Scientist: The target is ferrous iron transport protein A from Cellulomonas.

Target sequence: MDPVDPALAGVRAYLSHLDGCEVVVRTLSGREYTGPLSCLLSGNVVFVGPSGAAPCIRIDAVESVLLLRGQPGR

Starting minibinder: SREERALRWLAHVLRVLLEDRRRENPGLSRRAIARKVFQDAKIVIRKFPPELFRSRRAFRRILRRVRPLIPEILDELEEEDR

Predicted complex (target, then binder):
Amino acid sequence: MDPVDPALAGVRAYLSHLDGCEVVVRTLSGREYTGPLSCLLSGNVVFVGPSGAAPCIRIDAVESVLLLRGQPGR
Amino acid sequence: SREERALRWLAHVLRVLLEDRRRENPGLSRRAIARKVFQDAKIVIRKFPPELFRSRRAFRRILRRVRPLIPEILDELEEEDR
């Protein structure tokens, strides 16, 4: 289920604050990805994992995000 | 090789970005979509800086190899839409 526009904006803002943190991202398909989060908001995606190998996850496919380590940015 | 793995990974990322742009911005021309996705690719490469992009030369070499992938992927996506 795709989030409504206001909910998507909230998810984008939340993910943006977690950029650079170690996270667990669970997708709507049930897969989980653990690792450093990197956001490309202009492309509506995030990356979770090591440089050059991180899965590319559409933001609208994100079910939940768990912060493991790091300080959310301002 | 490390470069080939990086290019395969980048090709996957490019496909995701191109699919998204085509779905979210159906009124944009093929050229406009390709341009936006290429700019995103440059950002992706810079956000994952370490050993793949130790030099400006390596960065530019990878970008040169990425550029032709975009029209190839667009051709595939357009064929799938038929």

Every structure and outcome here comes from a prediction model, so each is an estimate rather than a measurement.

What does K47R+P49F do to the binder?

Colleague: K47, in helix 2, forms a salt bridge with target D19 and hydrogen-bonds to the C39 backbone, while P49, in a loop, has no lasting contact. The variant is a better predicted binder and becomes the parent. R47 keeps the lysine's interactions and also rests against target S38, and F49 lies on G52. Binder F48 gains a backbone hydrogen bond to target S51, though V44 eases off target F47. The added contact probably helps, but either substitution could be responsible.

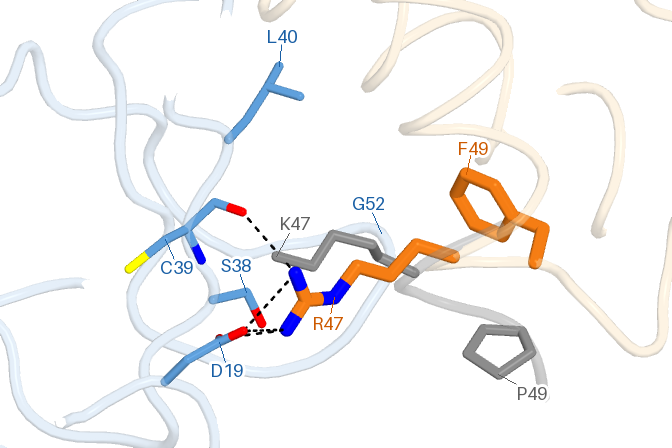
K47R+P49F near target D19, S38, C39 and G52, with old side chains gray, new ones orange and target residues blue. Here and below, any dashes link polar atoms that lie close in one sampled model; the text follows the consensus of the predictions, so the two can differ.

Scientist: How about W9I+D40I?

Colleague: W9, in helix 1, covers target F47, G52 and A53 and hydrogen-bonds to the A54 backbone. D40, in helix 2, touches target L40 and hydrogen-bonds to S42. Predicted binding is far weaker, with no reliable placement of the binder. Isoleucine can make neither side-chain hydrogen bond, which may be the cause.

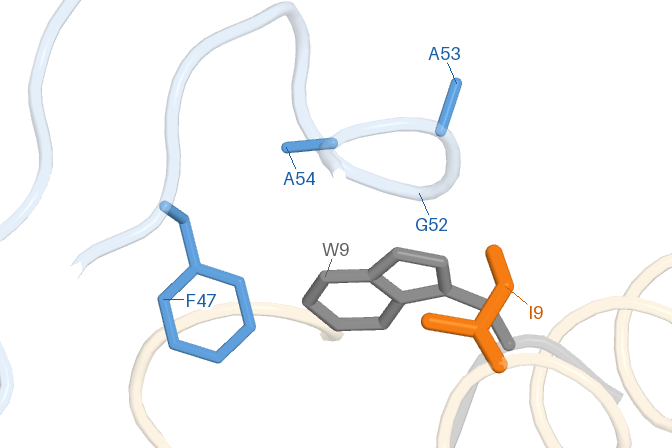
W9I beside target F47, G52, A53 and A54.

Scientist: What happens with D20E+R23N?

Colleague: Both sit in helix 1. D20 hydrogen-bonds to target N44, and R23 pairs with target D60 but lies near the like-charged R58. The modelled interaction gets stronger, so this is the new parent. E20 keeps the bond to N44, packs against it and reaches R58 for a salt bridge, despite approaching the acidic D60. N23 only grazes R58. Longer reach and less repulsion between arginines are both plausible reasons.

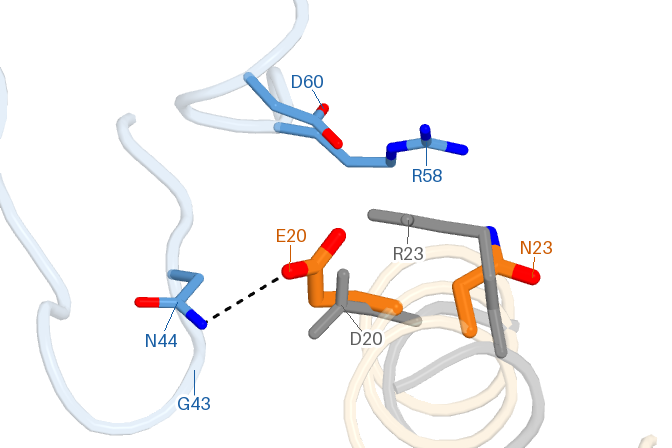
D20E+R23N with target N44, R58 and D60.

Scientist: And E24D+R47V?

Colleague: E24, in helix 1, lies near the like-charged target D60, and R47 engages target D19, S38 and C39. This ranks far lower, and the model finds no convincing complex. Valine has neither arginine's charge nor its reach, a likely cost, though E24D may contribute.

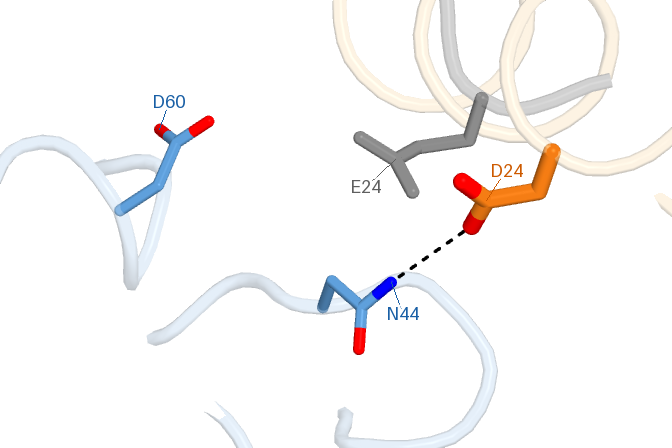
E24D near target N44 and D60.

Scientist: What about E20D+F49R?

Colleague: E20 contacts target N44 and R58, and F49 rests on G52. The result is a large predicted loss. D20 only brushes target G43 and N44, while R49 stays on G52 and hydrogen-bonds to its backbone. The shorter acid seems to fall out of reach, but aspartate did bond to N44 in the starting design, so the new arginine may share the blame.

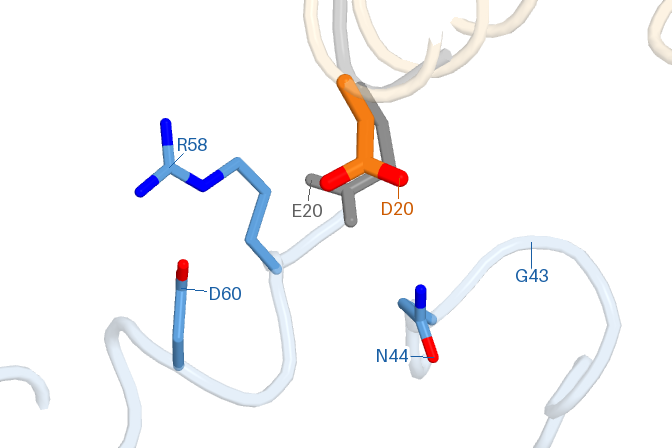
E20D with target G43, N44, R58 and D60.

Scientist: What does R21K do?

Colleague: R21, in helix 1, hydrogen-bonds to the backbone of target S42. Predicted binding is essentially unchanged, and the parent stays. Lysine makes the same bond, so either long, basic donor appears to serve.

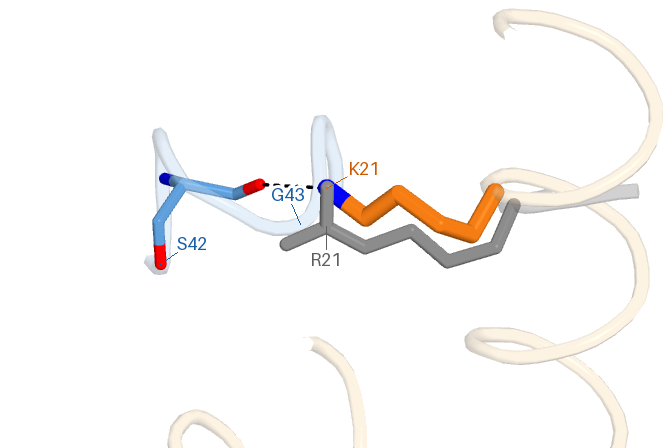
R21K beside target S42 and G43.

Scientist: And F48Y?

Colleague: F48, in helix 2, nestles against target S38, F47 and S51, and its backbone bonds to S51. The variant is a much poorer predicted binder, with no dependable binding mode. Tyrosine adds only a hydroxyl, so perhaps there is no room at the ring's tip, but no contacts are available to confirm that.

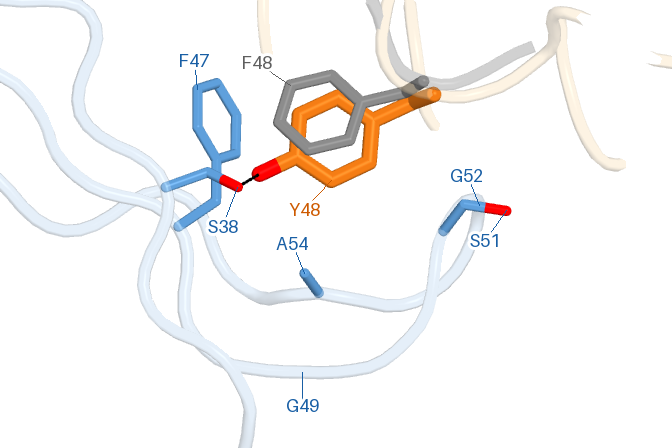
F48Y among target S38, F47, S51 and G52.

Scientist: How does W9E fare?

Colleague: W9 spans target F47, G52 and A53 and bonds to the A54 backbone. The modelled interaction gets far weaker, and the binder's position becomes uncertain. Glutamate removes the broad ring and its hydrogen-bond donor and brings a charge to a largely nonpolar patch, which probably explains it.

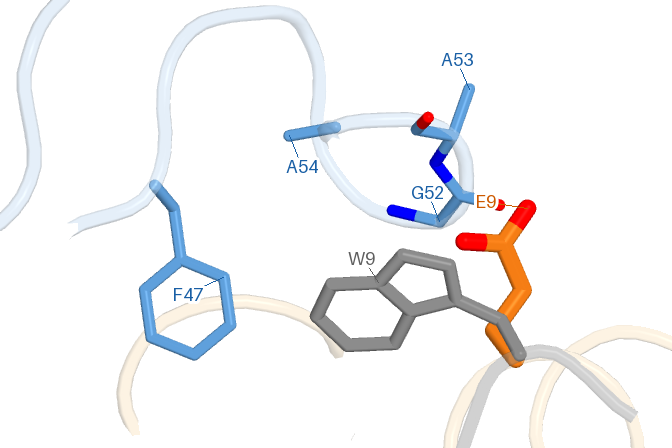
W9E overlaid on the parent's pose, with target F47, G52, A53 and A54.

Scientist: What about V44A+F48V?

Colleague: V44, in helix 2, only skims target L40 and F47, while F48 lies against S38, F47 and S51. This ranks much lower. Both new residues touch target F47, and V48 keeps the backbone bond to S51, but its packing on S38 and S51 is gone. Binder W9 also slips off target G52 and A53. Shrinking both side chains seems to disturb the neighbouring contacts.

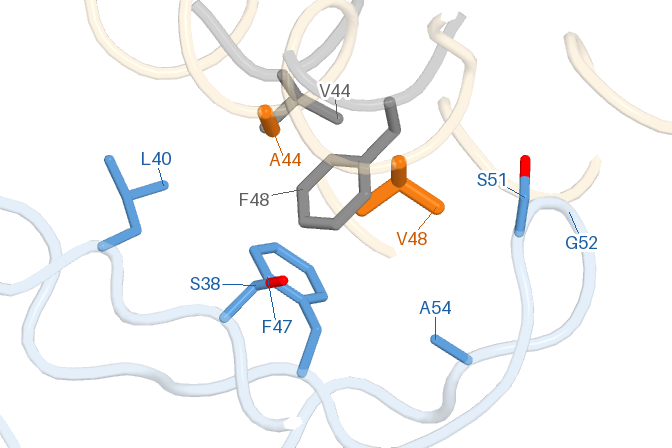
V44A+F48V with target S38, L40, F47 and S51.

Scientist: And W9Q?

Colleague: This replaces the same ring over target F47, G52 and A53, along with its bond to A54. It is a large predicted loss, without a trustworthy pose. Glutamine is neutral and can donate a hydrogen bond, so charge alone is unlikely to explain W9E. The tryptophan's large, flat surface appears to matter.

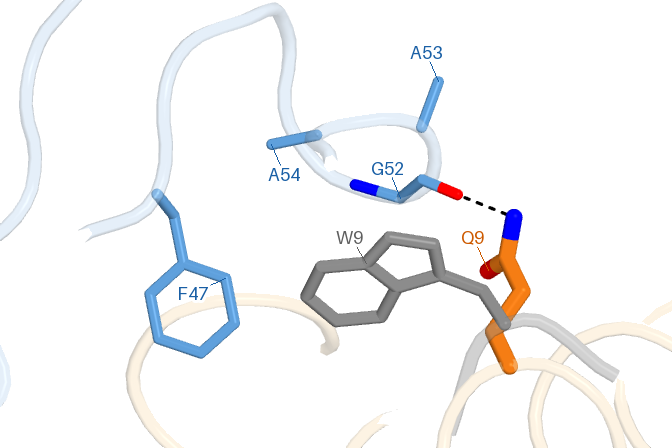
W9Q beside target F47, G52, A53 and A54.

Scientist: What comes of E20Y+F48W?

Colleague: E20 bonds to target N44 and pairs with R58, and F48 contacts S38, F47 and S51. Predicted binding is much weaker. Y20 lies on target G43 and N44 without the hydrogen bond or salt bridge. W48 bonds to S38, touches S38, C39 and F47, and keeps the backbone bond to S51. The polar interactions lost at position 20 may outweigh the new contacts, or the larger ring at 48 may fit poorly.

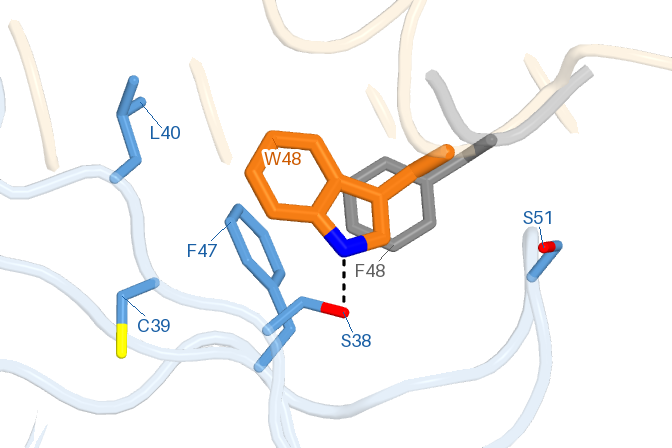
F48W with target S38, C39, F47 and S51.

Scientist: How about R47K+F49Y?

Colleague: R47 contacts target D19, S38 and the C39 backbone, and F49 sits on G52. The variant ranks lower. K47 keeps D19 and S38 but misses the bond to C39, and Y49 trades packing on G52 for a hydrogen bond to its backbone. Either could matter, especially as lysine did reach C39 in the starting design.

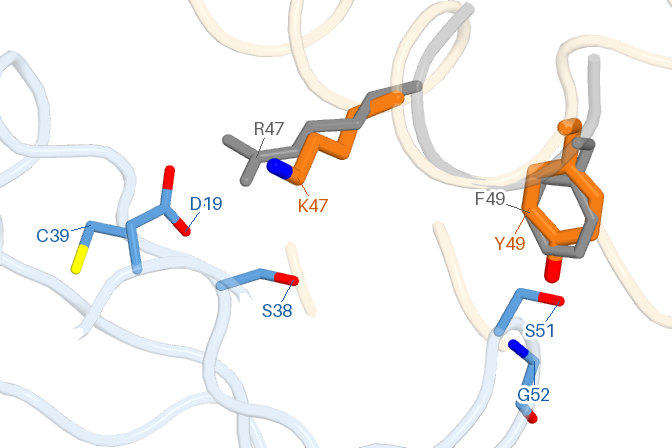
R47K+F49Y near target D19, S38, C39 and G52.

Scientist: And V16T+R47I?

Colleague: V16, in helix 1, leans on target C56, and R47 holds D19, S38 and C39. This is a far poorer predicted binder, and no clear docking emerges. As with R47V, the salt bridge becomes impossible, which suggests the charge matters. Threonine also makes a nonpolar contact more polar, so the effects cannot be separated.

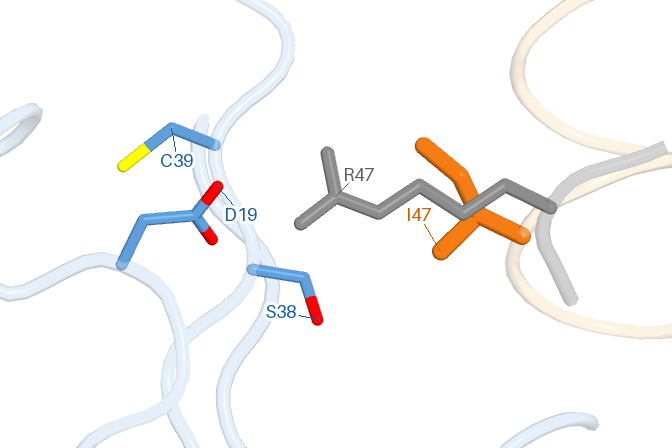
R47I overlaid on the parent's pose, with target D19, S38 and C39.

Scientist: What does L17V+D40E do?

Colleague: L17, in helix 1, fits against target L40, G43 and V45, while D40 touches L40 and bonds to S42. The modelled interaction gets much weaker, leaving the pose unresolved. Both substitutions preserve chemical character but change length, so this patch may demand a close fit. Valine also suits a helix less well than leucine.

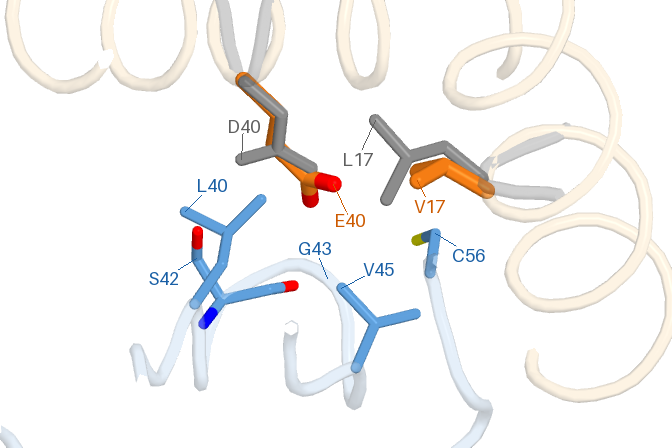
L17V+D40E overlaid on the parent's pose, with target L40, S42, G43 and V45.

Scientist: What about F48Q?

Colleague: F48 lies against target S38, F47 and S51, with a backbone bond to S51. The substitution brings a predicted gain and is carried forward. Q48 gives up those contacts and instead hydrogen-bonds to S38, while its side chain and backbone both bond to the G52 backbone. Binder V44 settles onto target F47 again. A slim, flexible amide can probably satisfy these polar groups in a way the rings and valine cannot.

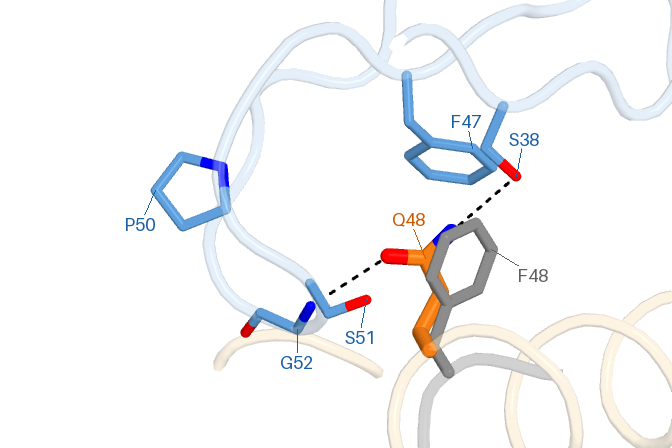
F48Q with target S38, F47, S51 and G52.

Scientist: And N23R?

Colleague: N23 has no persistent contact with the target. The variant ranks about level, so the parent stays. R23 restores the salt bridge with target D60 but sits against the like-charged R58, and the effects may cancel. This hints that D20E drove the earlier predicted gain, although the background now differs.

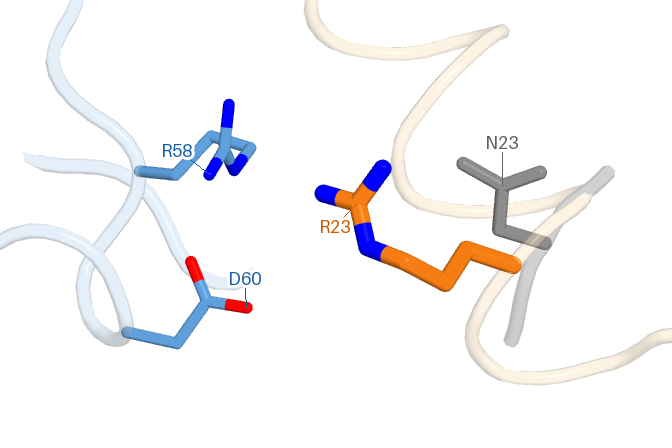
N23R between target R58 and D60.

Scientist: Which design is best overall?

Colleague: The one carrying D20E+R23N+K47R+F48Q+P49F. It is a far better predicted binder than the start, with a confidently modelled interface.

Its sequence is: SREERALRWLAHVLRVLLEERRNENPGLSRRAIARKVFQDAKIVIRRQFPELFRSRRAFRRILRRVRPLIPEILDELEEEDR

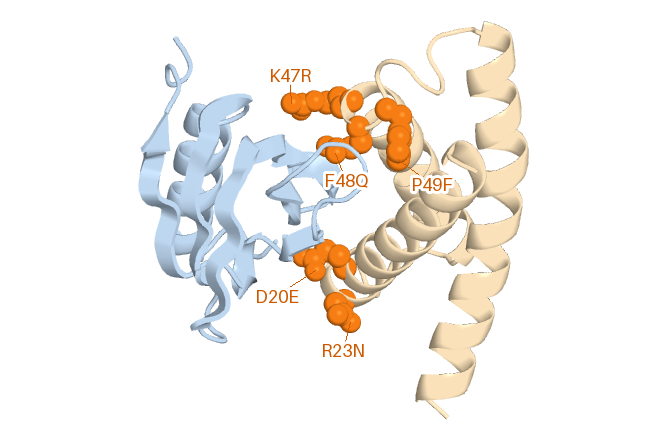
The final complex, with the target pale blue, the binder pale orange and side chains that differ from the start as orange spheres.

Scientist: So what does this target want from a binder?

Colleague: The predictions favor nonpolar packing on its strands, bordered by well-placed polar groups. Binder W9 covers target F47, G52 and A53. V13, V16, L17, I43 and V44 supply nonpolar contact across target L40, V45, F47 and C56, though none is varied alone.

Around that core, they favor arginine at binder position 47 for target D19 and C39, glutamine at 48 for S38 and G52, and phenylalanine at 49 against G52. Binder D40 and either arginine or lysine at 21 bond to target S42. Glutamate suits position 20, beside target N44, although its salt bridge to R58 is absent from the final model. Position 23 accepts asparagine or arginine.

The predictions argue most clearly against replacing W9 with a smaller polar residue or putting tyrosine at 48. With less certainty, since the evidence comes from paired substitutions, they also disfavor branched nonpolar residues at 47, valine or tryptophan at 48, aspartate or tyrosine at 20, and changes to L17 or D40.